The site considered here on the ferric uptake regulation protein from Betaproteobacteria poses a problem of mixed chemistry. Leucine, alanine and tyrosine side chains lie on a largely helical surface among arginines, glutamates and glutamines. A binder has to cover the nonpolar groups while leaving their charged and polar neighbors either a partner or access to water.

Target sequence: MSTDRIELKDIGLKVTFPRLKILDVFRNSEQRHLSAEDVYRLLMNDGVEIGLATVYRVLTQFEQVDLLKRSQLGSSKAVYELNDGERNHGHIVCTQSGDVTEFYDPQIEKRLQKICEERGFTLSEHTITVFATPKA

The starting design is a helical minibinder of 85 residues: SSREERERLLFRVFDALYQVISAQRRRGASEEEIYREIMEMIERMLRETGDERLRRAYDEFERAVRRGDLSFDGIWDIFERVFRQ

This is the structural model for those sequences.
Amino acid sequence: MSTDRIELKDIGLKVTFPRLKILDVFRNSEQRHLSAEDVYRLLMNDGVEIGLATVYRVLTQFEQVDLLKRSQLGSSKAVYELNDGERNHGHIVCTQSGDVTEFYDPQIEKRLQKICEERGFTLSEHTITVFATPKA
Amino acid sequence: SSREERERLLFRVFDALYQVISAQRRRGASEEEIYREIMEMIERMLRETGDERLRRAYDEFERAVRRGDLSFDGIWDIFERVFRQ
């Protein structure tokens, strides 16, 4: 609770009840990747009544200040996670269960940086989503 | 239930709204361009679902844009209110 107040102030956001509670959800959840519906349902289950519009507003604000990262996983699912690595990481989506595993490979990062440089660009950010099945 | 179906559609709408706004902001689109893209997204979803609440939300959104009193934060409230009815 007090750690969340310090973090919000450090990134220049006013401390509000919805912001604290949503940040709590991400800090305390065993699932790292949460959809907006997951956040809403977790709050409701904890007896915290925050409207769906407010949840989306806070998630948007948190993404804008890089407190959260948003990933579009397929056509129908978007998920959010704490931006705690300060690096671009990818996601592997299990096609059988829908479970999400993150990965980071510096060789992929270096390759993307080189591709950009060779074409006159500096890599800013990237996303990688891999759809895979479990090994037998 | 009809209540659960209504909530699932609202979640789909909100996810789509967020995606449009985020994508357009990354490419530097103006507010007018973003609002136009939102209206097109709502029209597409209305064609796919036939849900009259999307028609009502579209009309409220369009009126708010014309009056110049819509913020991006206010967009969510329009849809939540319409879908609550």

It meets the target with helices 1 and 4, and serves as the current lead until a variant improves on it. All structures and binding outcomes here are predictions, with no experimental measurements behind them.

## Step 1: Q19M

The replacement Q19M, in helix 1, is predicted to be neutral for binding. The binder's Gln19 only grazes the target's Arg70 and Gln72, whereas methionine packs against Gln72. Exchanging an amide for a flexible nonpolar chain adds contact without evident benefit, and the starting design remains the current lead.

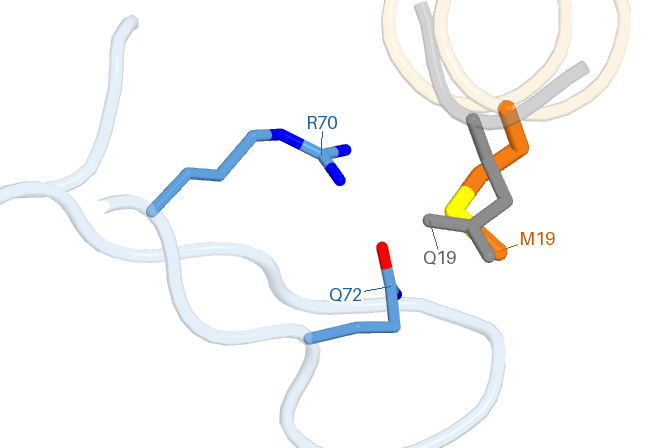
Q19M is shown with the old side chain in gray, the new one in orange, and target residues Arg70 and Gln72 in blue. In every panel, a dashed line is a polar contact in that particular model; the text counts only contacts that most of the models share.

## Step 2: Q19S, M41L and S71T

Together, Q19S, M41L and S71T are predicted to strengthen binding greatly. The contacts do not explain why. The binder's Ser19 brushes target Arg70 and Gln72 as lightly as glutamine does, and binder positions 41, in helix 2, and 71, in a loop, make no lasting target contact before or after. An effect on the binder's own fold is possible, but no single replacement can be credited. All three are carried forward.

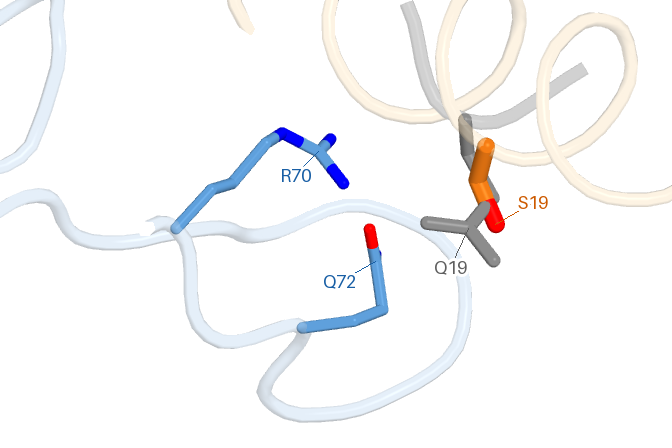
Q19S is shown beside target residues Arg70 and Gln72.

## Step 3: E4A, F11I and I75V

The combination of E4A, F11I and I75V is predicted to be tolerated, with no gain. In helix 1, Ala4 gives up a faint contact with target Arg41. Ile11 keeps the packing on target Glu37 and Leu52 but lacks the phenyl ring's reach to Ala36 and Tyr40. Position 75, in helix 4, stays off the interface.

Nearby, the binder's Tyr18 trades target Tyr56 for Tyr80, and its Ser19 gains a hydrogen bond to target Arg70. An aromatic ring seems dispensable at position 11, but the current lead is unchanged.

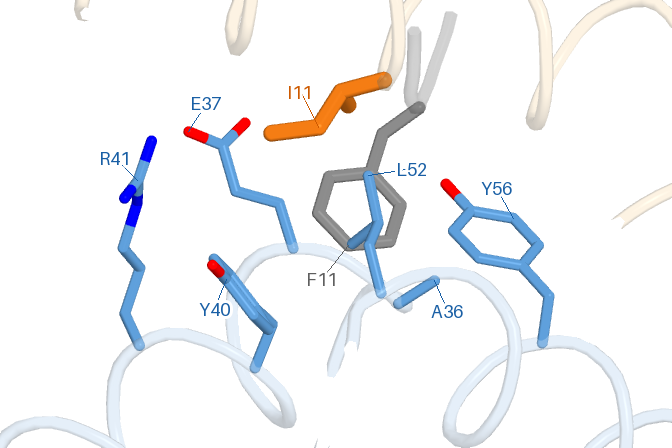
F11I is shown with target residues Ala36, Glu37, Tyr40, Arg41, Leu52 and Tyr56.

## Step 4: R12K, A16D and S19Q

With R12K, A16D and S19Q in helix 1, the design is predicted to bind much more weakly. Binder positions 12 and 16 lose their glancing contacts around target Ser76, and the binder's Glu7 stops packing on target Tyr40. The restored Gln19 forms a hydrogen bond to target Arg70, which does not rescue the variant. Asp16 may be costly because it puts a second negative charge beside the binder's Asp15, though its effect is not isolated. None of the three is kept.

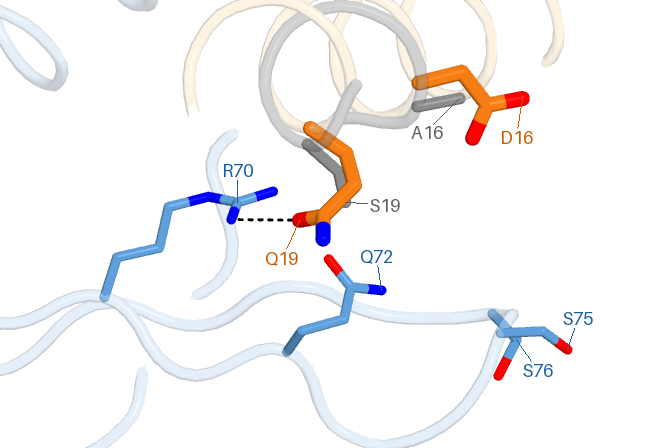
S19Q and A16D are shown with target residues Arg70, Gln72, Ser75 and Ser76.

## Step 5: E4W

On its own, E4W is predicted to be severely damaging. Near the start of helix 1, Glu4 only skims target Arg41, while tryptophan packs against both Tyr40 and Arg41. The binder's Glu7, however, loses its salt bridge to Arg41 and its packing on target Leu52, and binder Phe11 leaves target Ala36. The bulky indole probably displaces interactions worth more than its own, even with a new hydrogen bond from binder Ser19 to target Arg70. Glu4 stays.

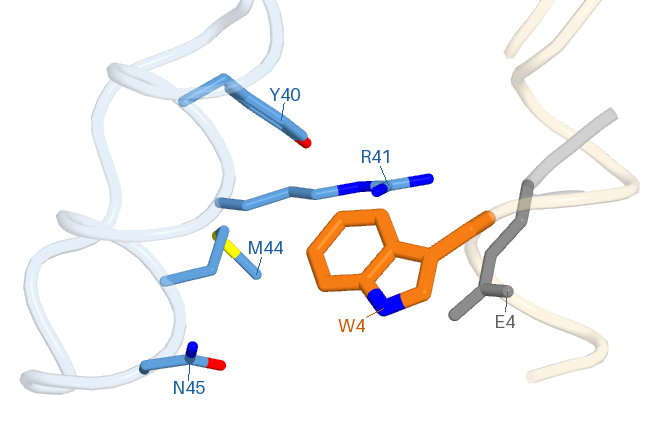
E4W is shown with target residues Tyr40, Arg41, Met44 and Asn45.

## Step 6: D73E

D73E, in helix 4, is predicted to weaken binding. Aspartate and glutamate both pack against target Arg57 and form a salt bridge with it, so the contacts leave the loss unexplained. The longer chain may give up more freedom to make the same ion pair. The current lead keeps Asp73.

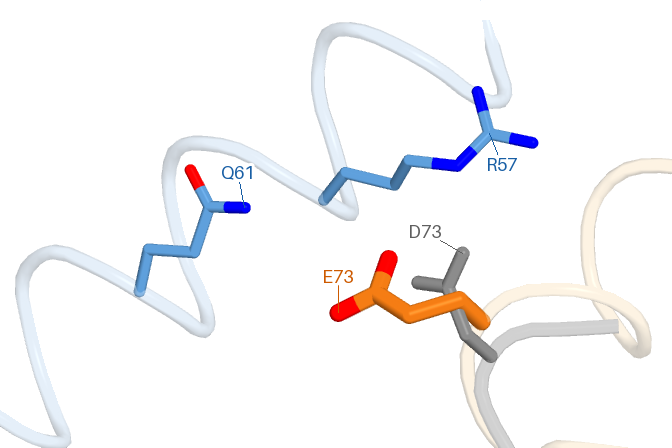
D73E is shown with target residues Arg57 and Gln61.

## Step 7: R84L

The replacement R84L is predicted to be beneficial. At the end of helix 4, Arg84 scarcely reaches target Leu52, whereas leucine packs against it. A nonpolar side chain plausibly suits this nonpolar partner better than a charged one, helping to shield it from water. As the only change, Leu84 earns the credit and joins the current lead.

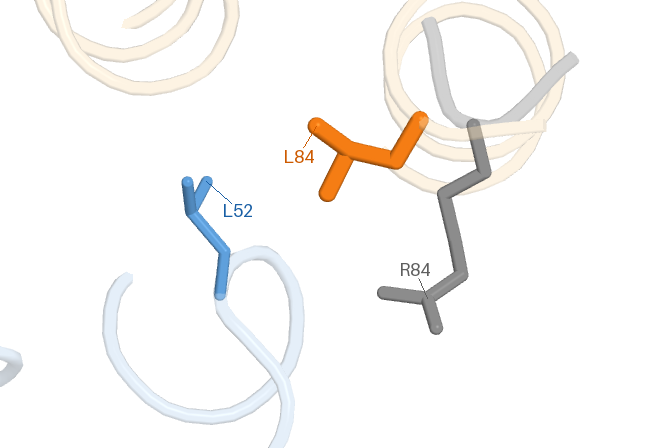
R84L is shown beside target residue Leu52.

## Step 8: F11I, Y18I and Y35F

F11I, Y18I and Y35F are together predicted to leave binding about the same. The binder's Ile11 again holds target Glu37 and Leu52 while releasing Ala36 and Tyr40. Its Ile18 keeps only target Tyr56, giving up tyrosine's packing on Thr60, Glu63 and Arg70 and the hydrogen bond to Glu63. Position 35, in helix 2, has no stable contact with the target.

Elsewhere, binder Phe14 loses a backbone hydrogen bond to target Tyr56, and binder Asp15 leaves target Ser76 and Lys77. In apparent compensation, binder Ser22 takes over hydrogen bonding to Glu63, and binder Trp76 packs against target Arg57. The variant is not adopted.

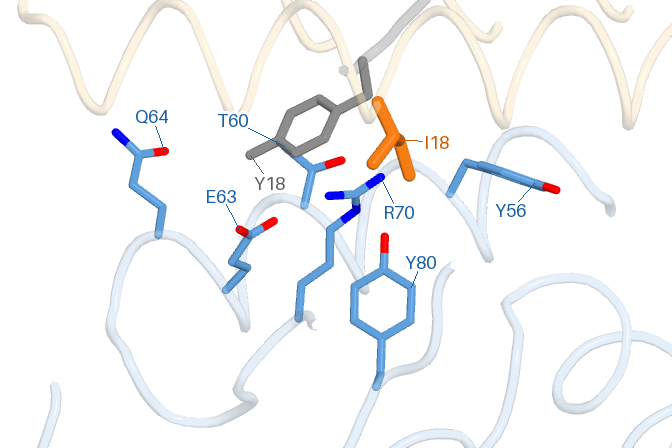
Y18I is shown with target residues Tyr56, Thr60, Glu63, Gln64, Arg70 and Tyr80.

## Step 9: F11I, Y18I and F72I

The variant carrying F11I, Y18I and F72I is predicted to bind more tightly. Its interface changes as in step 8, with added packing of binder Ser22 on target Arg70. Binder position 72, in helix 4, has no steady hold on the target as either residue.

The two steps differ only in their third replacement, so Ile72 may help indirectly by adjusting how the helices sit, or Y35F may have masked a gain from the shared pair. Ile11, Ile18 and Ile72 all enter the current lead.

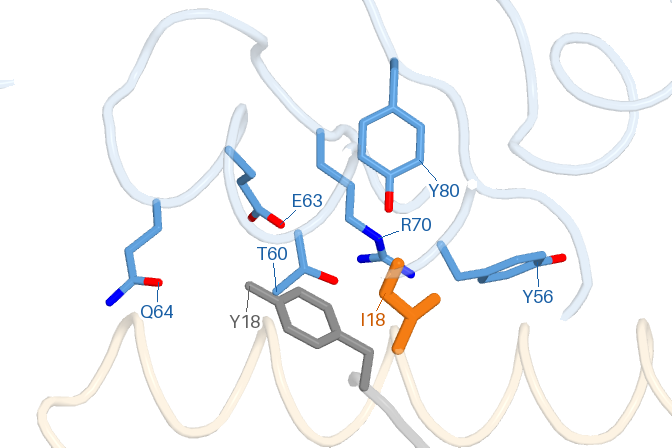
Y18I is shown among target residues Tyr56, Thr60, Glu63, Gln64, Arg70 and Tyr80.

## Step 10: I18W, S19L and R25H

Introducing I18W, S19L and R25H along helix 1 is predicted to be deleterious. The binder's Trp18 leaves target Tyr56 to spread over Thr60, Glu63, Arg70 and Tyr80, hydrogen bonding to Glu63 and Tyr80. Leu19 exchanges serine's hydrogen bond to target Gln72 for packing on Arg70, which binder Ser22 loses. His25 firms up a marginal contact with target Gln64, and binder Asp73 engages target Arg57 and Gln61.

Broader contact is thus no guarantee of improvement, perhaps because covering polar groups with bulky side chains strips away their water. The current lead stands.

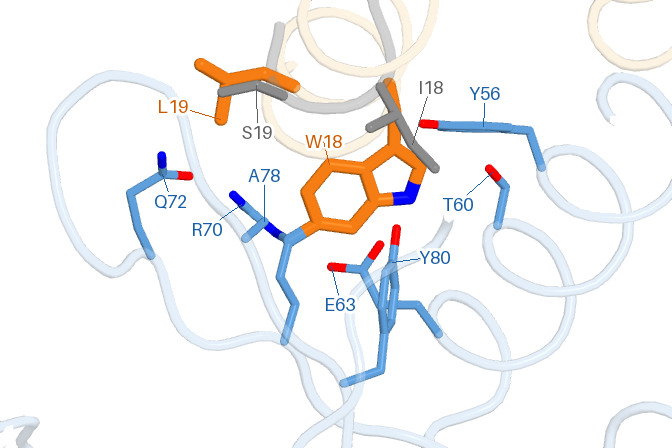
I18W and S19L are shown with target residues including Tyr56, Thr60, Glu63, Arg70, Gln72 and Tyr80.

## Step 11: L10D, I18R and R26K

L10D, I18R and R26K are predicted to weaken binding drastically. In the current lead, Ile18 rests on target Tyr56, while Leu10 and Arg26 lightly touch target Leu52 and Glu63, respectively. The variant cannot be placed reliably on the target, so its contacts are unknown. Putting charges at two nonpolar positions of helix 1 is a plausible cause, and the set is discarded.

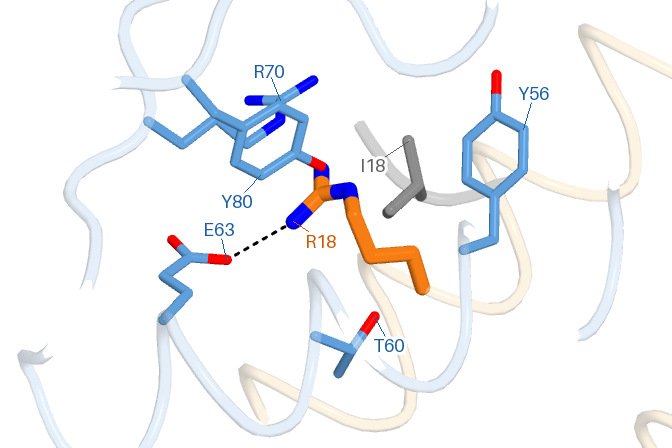
I18R is shown with target residues Tyr56, Thr60, Glu63, Arg70 and Tyr80.

## Step 12: D15E, S19A and D77Y

The set D15E, S19A and D77Y is predicted to be highly deleterious. Each replacement alters a polar link. In helix 1, Asp15 and Ser19 form hydrogen bonds to target Tyr56 and Gln72, respectively, and in helix 4, Asp77 forms a salt bridge with target Arg57. Glutamate moves the carboxylate outward, alanine removes the hydroxyl and tyrosine removes the charge. No trustworthy arrangement of the complex emerges, so the blame cannot be divided. The current lead keeps all three residues.

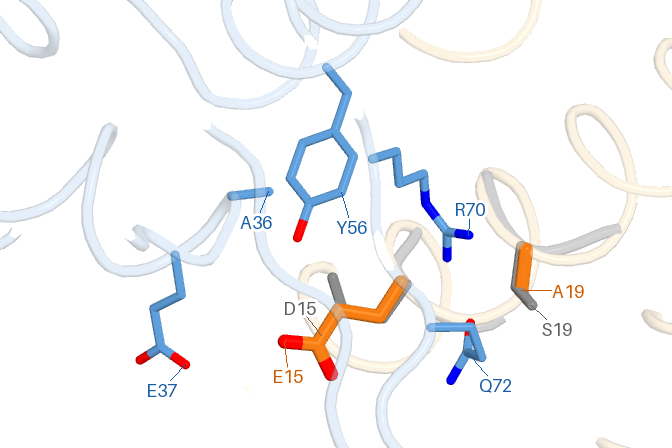
D15E and S19A are shown with the variant laid onto the earlier design's pose, alongside target residues Ala36, Glu37, Tyr56, Arg70 and Gln72.

## Step 13: I11M, S19Y and W76F

A design with I11M, S19Y and W76F is predicted to bind more weakly. The binder's Met11 adds target Tyr40 to isoleucine's contacts, and its Tyr19 packs against target Gln72 in place of serine's hydrogen bond. In helix 4, Phe76 meets target Ala53, Tyr56 and Arg57, as tryptophan does. Binder Ile18 and Asp73 also gain packing on target Arg70 and Arg57, respectively. The lost hydrogen bond or the smaller ring at position 76 could outweigh these additions. Nothing is carried forward.

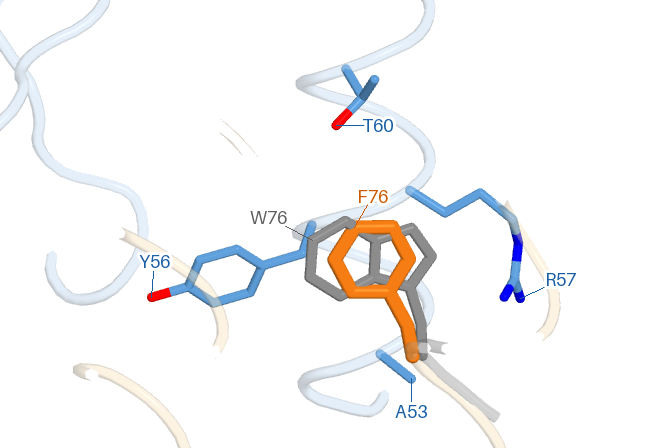
W76F is shown with target residues Ala53, Tyr56, Arg57 and Thr60.

## Step 14: L10F, R25H and L84R

Combining L10F, R25H and L84R is predicted to be damaging. The binder's Phe10 touches target Leu52 as faintly as leucine does, and its His25 again packs on target Gln64. Arg84 loses the contact with Leu52, by now a light one, that Leu84 makes.

Along helix 4, Trp76 leaves target Ala53 and Glu80 loses its hydrogen bond to the Leu52 backbone, although Asp73 gains a salt bridge to target Arg57. The result fits a reversal of step 7, but the other replacements may contribute. The set is dropped.

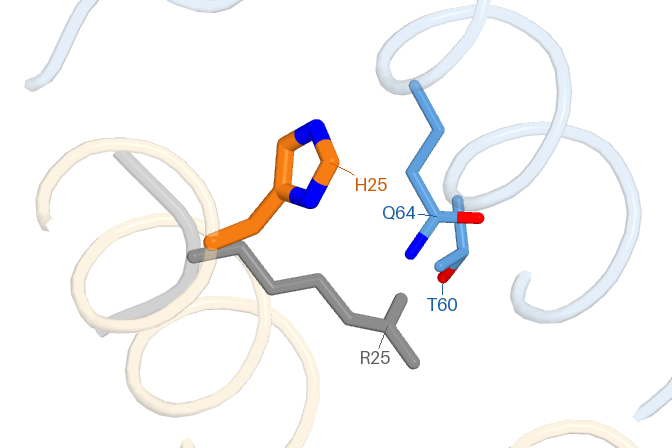
R25H is shown with target residues Thr60 and Gln64.

## Step 15: I11F, F14N and W76Y

I11F, F14N and W76Y are jointly predicted to weaken binding. The binder's Phe11 extends to target Tyr40, Arg41 and Tyr56, and its Tyr76 keeps tryptophan's partners while adding a hydrogen bond to target Thr60. Asn14 retains target Tyr56 but loses Leu52 and Ala53. Among other shifts, binder Ile18 gains packing on target Leu59 and Tyr80, and binder Glu7 loses its hydrogen bond to Tyr40.

A small polar amide is probably a poor substitute for a phenyl ring over this nonpolar patch, though F14N is not tested alone. The current lead is retained.

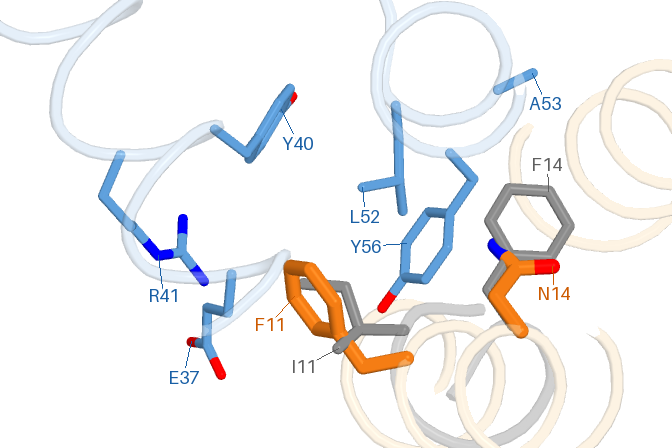
I11F and F14N are shown with target residues Glu37, Tyr40, Arg41, Leu52, Ala53 and Tyr56.

## Step 16: E60R

E60R is predicted to be neutral. This position in helix 3 makes no sustained target contact with either charge, which probably explains why the reversal matters so little. The binder keeps Glu60.

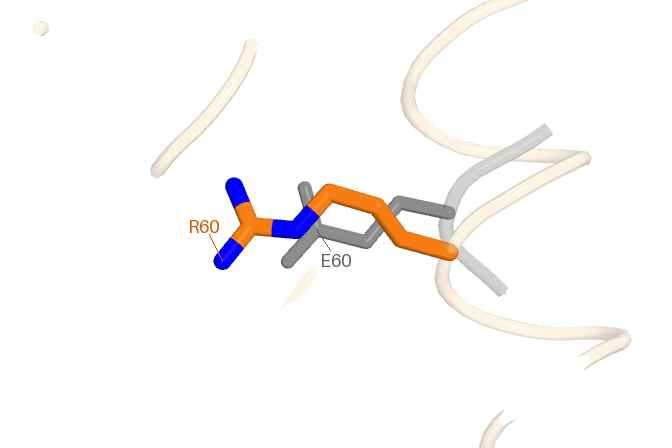
E60R is shown with no target residue close enough to be drawn.

## Step 17: R26L

The replacement R26L, in helix 1, is predicted to be tolerated without improving binding. Leucine gives up arginine's marginal contact with target Glu63, while binder Ser19 gains a hydrogen bond to target Arg70. The positive charge at this edge of the interface appears to contribute little, and the current lead stays as it is.

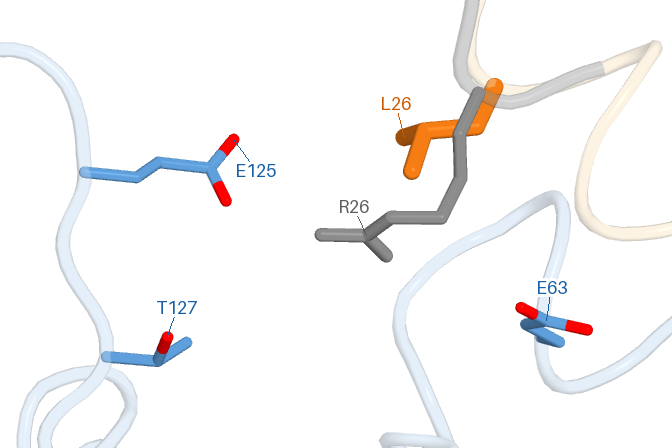
R26L is shown with target residues Glu63, Glu125 and Thr127.

## The resulting design

The best design overall comes from step 9 and carries F11I, Y18I, Q19S, M41L, S71T, F72I and R84L. It is predicted to bind much more tightly than the starting design, and its interface is modelled with confidence.

Final sequence: SSREERERLLIRVFDALISVISAQRRRGASEEEIYREIMELIERMLRETGDERLRRAYDEFERAVRRGDLTIDGIWDIFERVFLQ

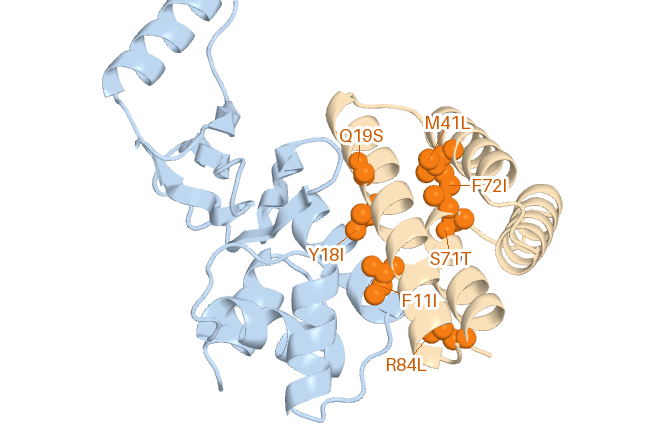
The whole final complex is shown with the target in pale blue, the binder in pale orange, and the side chains that differ from the start as orange spheres.

## What this target wants

The predictions favor nonpolar cover for the target's Leu52, Ala53 and Tyr56. The binder supplies it with aromatic Phe14 and Trp76, flanked by Ile11 and Ile18, where aliphatic side chains suffice. At binder position 84, near Leu52, leucine is preferred to arginine.

Around this center, the favored design pairs acids with the target's cations and hydrogen bond donors. Binder Glu7 meets target Tyr40 and Arg41, Asp15 meets target Tyr56, Asp77 meets target Arg57, and Glu80 meets the target backbone at Leu52 and Ala53. Small hydroxyl side chains, the binder's Ser19 and Ser22, serve target Gln72 and Glu63. Most of these roles are inferred from modelled contacts and grouped replacements. Positions off the interface also deserve attention, since both groups predicted to be advantageous include them.

The predictions argue most directly against tryptophan at binder position 4 and glutamate at 73. With less certainty about the individual cause, they disfavor charge at 10, 16 or 18, a small polar residue at 14, bulky replacements for Ile18 or Ser19, smaller rings at 76, and disturbing Asp15 and Asp77. Overall, they favor preserving the nonpolar center and its surrounding polar pairs over adding bulk to reach more of the target.